# Designing a minibinder against inorganic pyrophosphatase

The target was inorganic pyrophosphatase from Bacillota.

Target sequence: MNRPGEPLVVEATIEIPRGSSNKYEYDRHTGDFRLDRVLYSPIHYPTDYGFIPHTLTEDGDELDIMVMISKSTFPGCRVQARVLGALEMTDEKGKDIKILAAAVRDPRMDRYSDIGDVGRHTLKEIEYFFNIYKDLEEKKTIVNGWRDRAFAESAVLESRLQPAIHEAVDLSPQPEDIHELPH

Starting binder sequence: RKEKLKKAIESIDAAEDLFKIYKKYYKLYKKNKGNKEYKSYYESLKYFLSLSFKRRYKAFKKIAKKDPKSKEAKKAFKKIKKLYKEFKKYIKQ

Modelled complex:
Amino acid sequence: MNRPGEPLVVEATIEIPRGSSNKYEYDRHTGDFRLDRVLYSPIHYPTDYGFIPHTLTEDGDELDIMVMISKSTFPGCRVQARVLGALEMTDEKGKDIKILAAAVRDPRMDRYSDIGDVGRHTLKEIEYFFNIYKDLEEKKTIVNGWRDRAFAESAVLESRLQPAIHEAVDLSPQPEDIHELPH
Amino acid sequence: RKEKLKKAIESIDAAEDLFKIYKKYYKLYKKNKGNKEYKSYYESLKYFLSLSFKRRYKAFKKIAKKDPKSKEAKKAFKKIKKLYKEFKKYIKQ
């Protein structure tokens, strides 16, 4: 459990390295990374981007995370990241939360402990990317704004509770026996 | 199947632990309503715990209904129901 006053550190699985226009996605069924698509616009991901393993959100996917890091990584890289805040947005699937975090093993990121430590222009670039990145795909996204570390940490902690409940629903008693035919 | 139910029941303990953290920030915030950090944790944990308890209440109610002979499922539902009631008292403040 997160201790009061200590920043939450999570392990992220990176899918898309900063600077990439290739939208790589982890395929949970095969364990491989697949190219979902190349972004339709001449844009690139502004941070390393991926998910927090062992989480579940309402849309059925793991919780998304943006990792600030001096050097981009690669698809499948596991990165320890300190939670700073969250971006709230709405997309074609509904409400969406993306965690913003800083790589723990990068000393240039040590100064970041909350969203307020991140430069305004950096936050605006991230907002702009997510506002427009699906425009040429004819899908609308709306960035609602940034939330602080307390919100982001609370979202992570709650999303970690959901996989066990989802599995428990699958453990419901079996459907009634197949109707036996009299003979 | 029993292993998945056992893990789900253990998740109630995890939700209860998160509720203890919420109670701590509830007290800190009430003692110092000018502290923006305490207020933010209080409000954020309140929001996410509301989702968590509501979802668990619904999930364990459904599990207990589908397996009415399971003593474990009934005990789990009773526990989450009690926690949810206690949480509701806190958010009424």

All structures and effects on binding described here were computed, not measured.

## Helix 2 and its neighbours on helix 1

Round 1 changed binder Lys7 to Met and Ser52 to Gly. Lys7 had grazed target Ala164, and Ser52 had rested against target Glu158. The variant was predicted to bind better, and both substitutions were kept. Met7 and Gly52 made only marginal contacts, but binder Arg56 gained a salt bridge to target Glu158. Removing the serine side chain may have made room for this pairing, although neither substitution was tested alone.

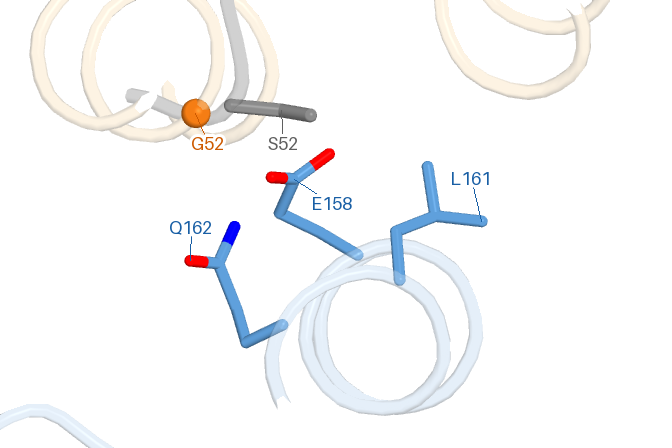
Ser52 to Gly, with the old side chain in gray, the new residue in orange and target Glu158, Leu161 and Gln162 in blue. Dashes in these pictures mark polar contacts in a single prediction; the description keeps to bonds found in a majority of the models.

Round 2 changed binder Glu37 to Gln and Tyr41 to Gln. Glu37 had formed a salt bridge with target Arg149, while Tyr41 had covered target Ala150 and hydrogen-bonded to target Glu153. The pair was predicted to destabilize the complex severely and was dropped. Gln37 found no steady partner, and Gln41 kept only the alanine contact. Losing a complementary charge and the long reach of tyrosine probably loosened this end of helix 2.

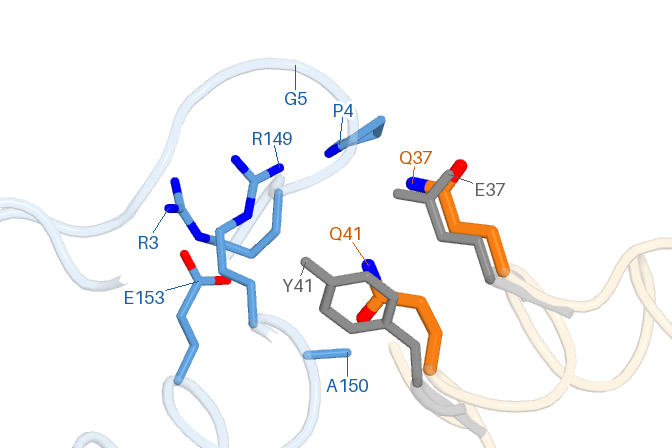
Glu37 to Gln and Tyr41 to Gln, near target Arg149, Ala150 and Glu153.

Round 3 changed binder Tyr41 to Phe and Leu49 to Tyr. Tyr41 had engaged target Ala150 and Glu153, whereas Leu49 had scarcely reached target Glu158. Predicted binding was far worse than for the best design so far. The binder could not be placed reliably, so no contacts could explain the result. The missing hydroxyl at 41 and the added bulk at 49 were both possible causes.

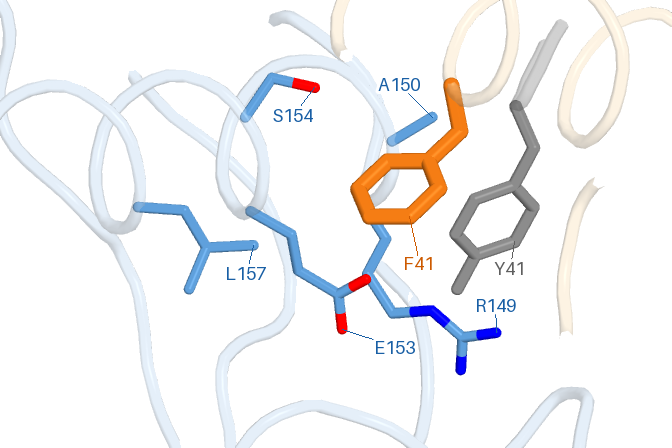
Tyr41 to Phe, beside target Arg149, Ala150 and Glu153.

Round 4 changed binder Leu18 to Ile and Leu45 to Ile. These leucines had lain against target Leu157 and Ser154, respectively. The variant was predicted to bind worse and was set aside. Ile18 only brushed target Leu161, and Ile45 shifted to target Met1. Isoleucine branches closer to the backbone than leucine does, which may have spoiled the fit at either site.

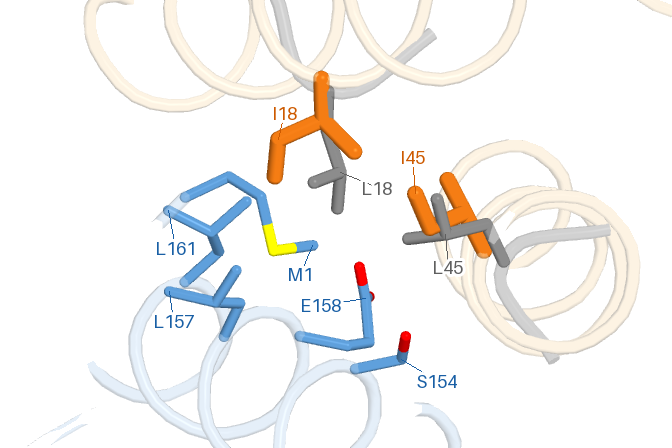
Leu18 to Ile and Leu45 to Ile, with target Met1, Ser154, Leu157 and Leu161.

Round 5 changed binder Leu49 to Val and Arg55 to Gln. Leu49 had been in faint contact with target Glu158, and Arg55 had leaned on target Glu58 in a salt bridge. Together the substitutions were predicted to destabilize the complex, and neither was kept. Val49 had no lasting contact, Gln55 hydrogen-bonded to target Gln162, and binder Phe48 lost touch with target Ile97. A neutral amide may have suited this acidic patch less well than arginine.

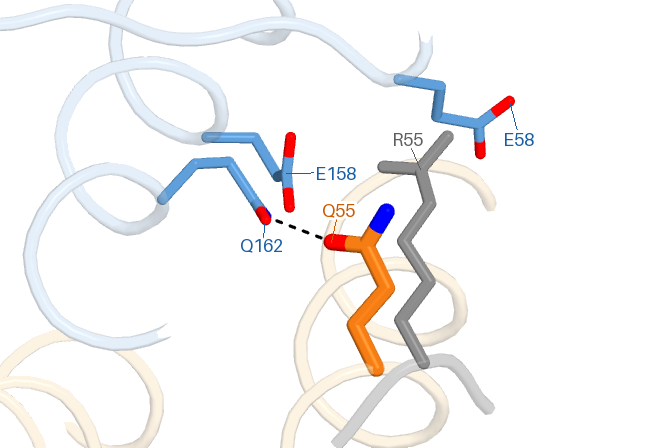
Arg55 to Gln, among target Glu58, Glu158 and Gln162.

## The centre of the interface

Round 6 changed binder Phe48 to Ile and Gly52 to Asn. The Phe48 ring had nestled among target Ile97, Phe151, Ser154, Ala155 and Glu158, while Gly52 had skimmed target Glu158 and Gln162. This design was predicted to bind far worse and was discarded. No dependable arrangement of the complex emerged. Isoleucine may have left the ring's site underfilled, or asparagine may have crowded the close approach a helical turn away.

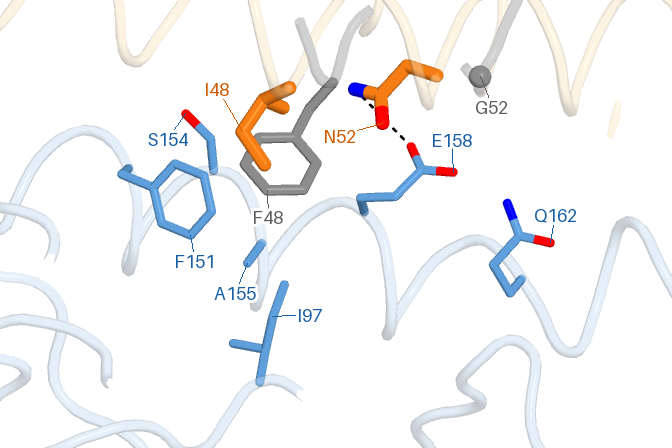
Phe48 to Ile and Gly52 to Asn, with target Ile97, Phe151, Glu158 and Gln162.

Round 7 changed binder Ser44 to Thr and Leu45 to Phe. Ser44 had sat against target Phe151, and Leu45 against target Ser154. A large destabilization was predicted, so the best design so far stood. Thr44 retained its contact, but Phe45 hardly met the target serine. Helix 1 gained some contacts, yet binder Leu18, Glu37 and Tyr41 lost their respective interactions with target Leu157, Arg149 and Glu153. The larger side chains may have tilted the binder.

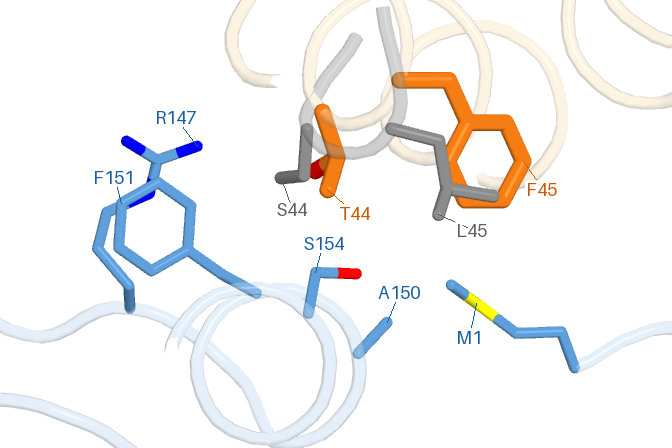
Ser44 to Thr and Leu45 to Phe, facing target Met1, Phe151 and Ser154.

Round 8 changed binder Phe48 to Tyr and Arg55 to Glu. Phe48 had occupied the site around target Ile97 and Phe151, and Arg55 had paired with target Glu58. The variant was predicted to bind much worse and was not retained. Tyr48 kept most of the ring's contacts but lost target Ile97, and Glu55 merely grazed target Gln162. A hydroxyl in a largely nonpolar site and a negative charge near target glutamates could each have been costly.

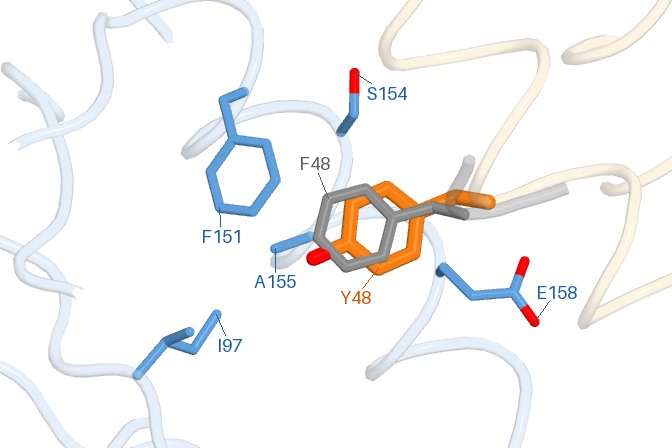
Phe48 to Tyr, surrounded by target Ile97, Phe151, Ser154, Ala155 and Glu158.

## The binder's N-terminal region and the middle of helix 2

Round 9 changed binder Arg1 to Ile and Tyr47 to Thr. Arg1 had rested on target Leu171, and Tyr47 had lightly touched target Phe151. Predicted binding worsened, and the pair was dropped. Neither new residue held a steady contact, and binder Lys4 and Arg56 lost, respectively, a contact with target Leu171 and a hydrogen bond to target Leu161. The shorter side chains may have given less support at the rim.

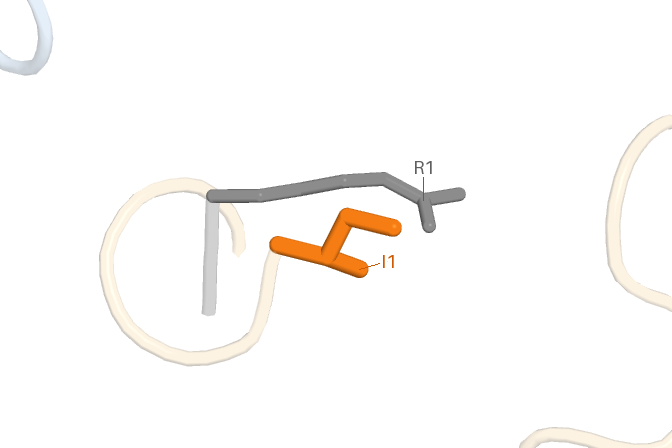
Arg1 to Ile, with the old binder overlaid on the new pose and no target residue near enough to draw.

Round 10 changed binder Ser11 to His and Ala14 to Gly. Both old residues had only just reached target Leu161. Predicted binding was essentially unchanged, and the substitutions were not adopted. His11 settled against target Ala164, Gly14 remained marginal, and binder Leu18 picked up target Glu158. The added contacts may have been worth little, or glycine's low helix propensity may have offset them.

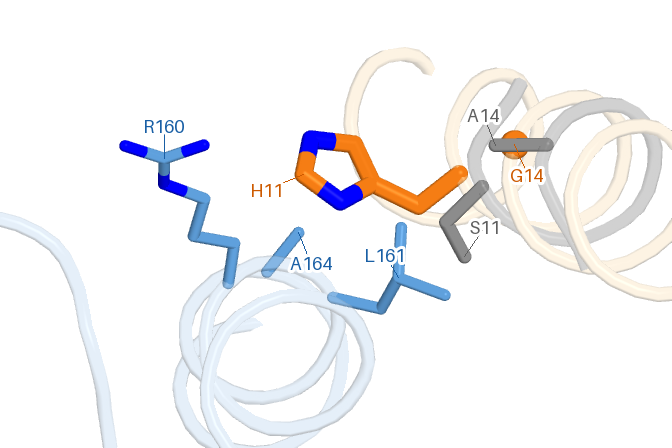
Ser11 to His and Ala14 to Gly, opposite target Arg160, Leu161 and Ala164.

Round 11 changed binder Arg1 to Glu and Phe48 to Leu. Arg1 had contacted target Leu171, and Phe48 had spanned the site from target Ile97 to Glu158. The pair was predicted to destabilize the complex greatly and was rejected. The binder's placement was too uncertain for contacts to be read. Alongside rounds 6 and 8, this suggested a need for a flat, nonpolar ring at 48, although Phe48 was never changed alone.

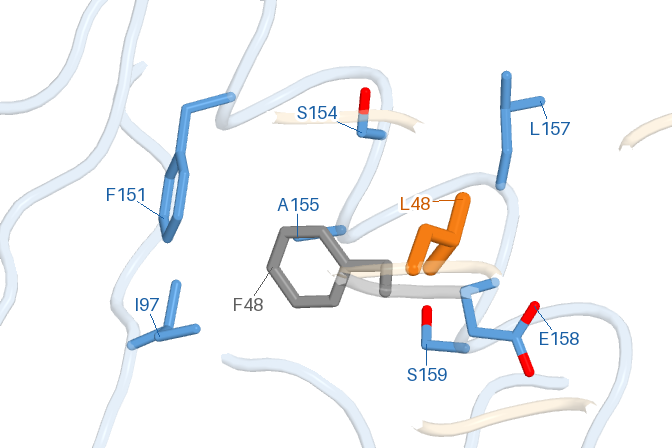
Phe48 to Leu, overlaid on the earlier design's pose, with target Ile97, Phe151, Ala155 and Glu158.

Round 12 changed binder Lys4 to Ala and Arg56 to His. Lys4 had lain against target Leu171. Arg56 had formed a salt bridge with target Glu158 and had touched target Leu161 while hydrogen-bonding to its backbone. The variant was predicted to bind better and became the best design so far. Ala4 fitted against target Glu167 and Ala168, His56 against target Leu161 and Ile165, and binder Asp67 reached target Pro173. Closer packing by compact side chains may have outweighed the lost polar bonds.

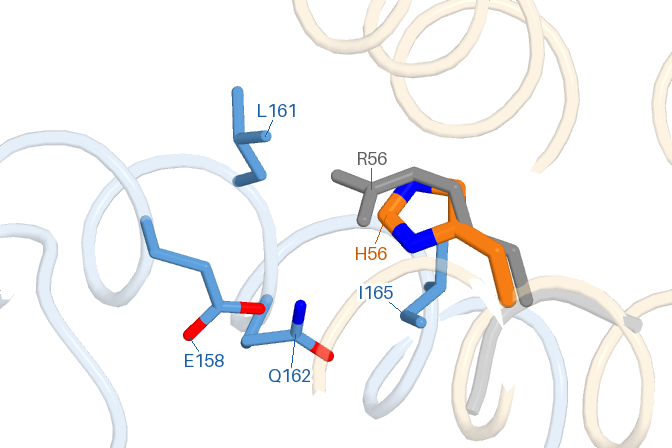
Arg56 to His, beside target Glu158, Leu161, Gln162 and Ile165.

Round 13 changed binder Arg1 to Asn and Ala15 to Leu. By then Arg1 only brushed target Leu171, as Ala15 did target Leu161. The substitutions were predicted to stabilize the complex, and both were carried forward. Asn1 stayed peripheral, while Leu15 pressed against target Leu161. This new hydrophobic contact was the likelier source of the gain, which came even though binder Arg55 lost its salt bridge to target Glu58.

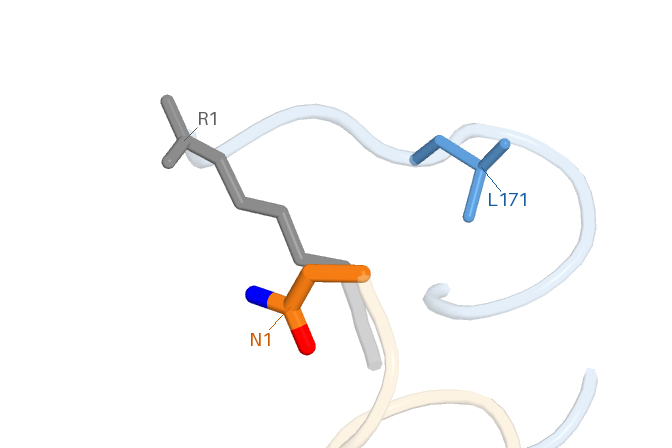
Arg1 to Asn, near target Leu171.

## Along the target's C-terminal helix and tail

Round 14 changed binder Met7 to Arg and Leu18 to Ile. Met7 had skimmed target Ala164, and Leu18 had rested on target Leu157. The variant was predicted to bind about as well as the best design so far and was not kept. Arg7 formed a salt bridge with target Glu167, and Ile18 met target Leu157 and Leu161. The backbone of binder Gly52, however, lost a hydrogen bond to target Glu158, perhaps cancelling these gains.

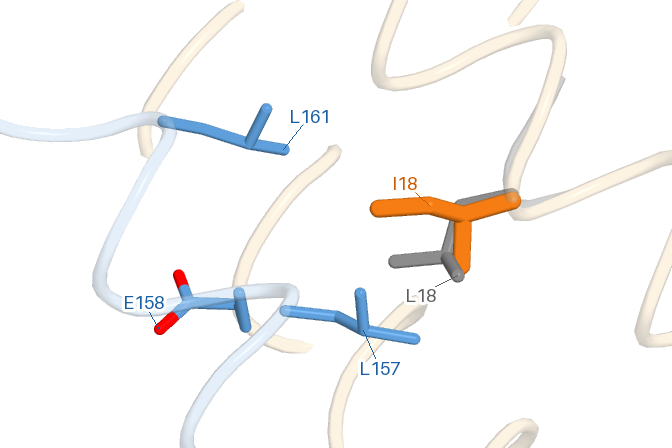
Leu18 to Ile, with target Leu157, Glu158 and Leu161.

Round 15 changed binder Leu51 to Phe and Gly52 to Met. Leu51 had leaned on target Glu58, and the Gly52 backbone had hydrogen-bonded to target Glu158. Far worse binding was predicted, and the variant was discarded. The binder adopted a different pose, with Met52 on target Ser154 and Leu157 and Phe51 lacking a stable partner. As in round 6, there may have been no room for a side chain at 52.

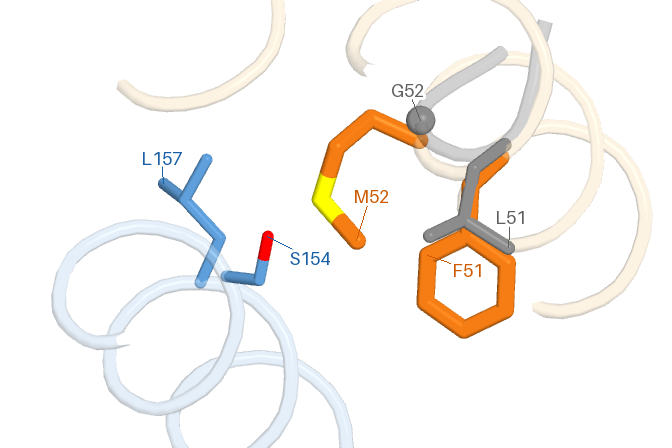
Leu51 to Phe and Gly52 to Met, with the old binder overlaid on the new pose beside target Ser154 and Leu157.

Round 16 changed binder Leu18 to Ile and Lys66 to Arg. Leu18 had contacted target Leu157, and Lys66 had hydrogen-bonded to the backbone of target Val169. Predicted stability hardly moved, so neither substitution was adopted. Arg66 kept that bond and reached target Ser172 and Pro173, Ile18 added target Leu161, and binder Gly52 again lost its hydrogen bond. The apparent tolerance of Ile18 pointed to Ile45 as the problem in round 4, although the surrounding sequence differed.

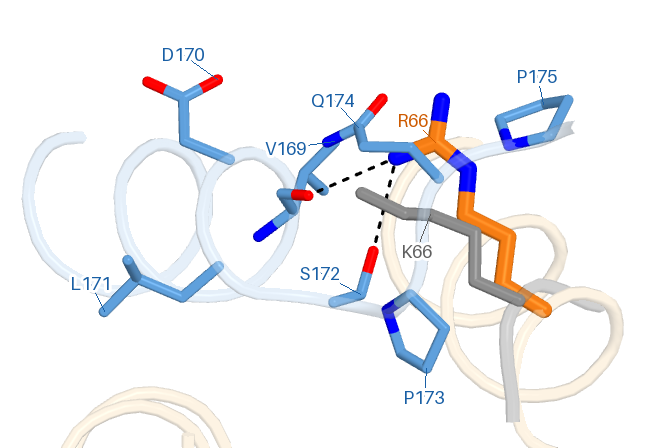
Lys66 to Arg, alongside target Val169, Ser172 and Pro173.

## The interface as a whole

The best design overall came from round 13 and was predicted to bind far better than the start, with a confidently modelled interface. It carried Arg1 to Asn, Lys4 to Ala, Lys7 to Met, Ala15 to Leu, Ser52 to Gly and Arg56 to His.

Final binder sequence: NKEALKMAIESIDALEDLFKIYKKYYKLYKKNKGNKEYKSYYESLKYFLSLGFKRHYKAFKKIAKKDPKSKEAKKAFKKIKKLYKEFKKYIKQ

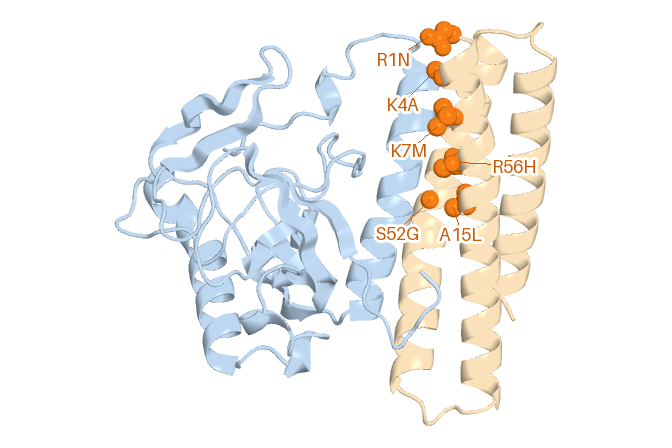
The final complex, with the target in pale blue, the binder in pale orange and the side chains that differ from the start as orange spheres.

Because substitutions came in pairs, preferences at single positions remained inferences. The predictions favored an interface carried by binder helix 2, with Phe48 in the site around target Ile97 and Phe151, leucine at 45, and glycine at 52 beside target Glu158. Around this centre, they favored binder Glu37 and Tyr41 opposite target Arg149 and Glu153, and a positive side chain at 55 near the target glutamates. Along the target helix, they favored compact binder residues at 4 and 56, and leucine at 15 against target Leu161.

The predictions argued against replacing the phenyl ring at binder position 48, adding bulk at 44, 45 or 52, and removing the charges at 37 or 55. Designs with extra peripheral contacts from binder positions 7, 11 or 66 showed no clear predicted gain.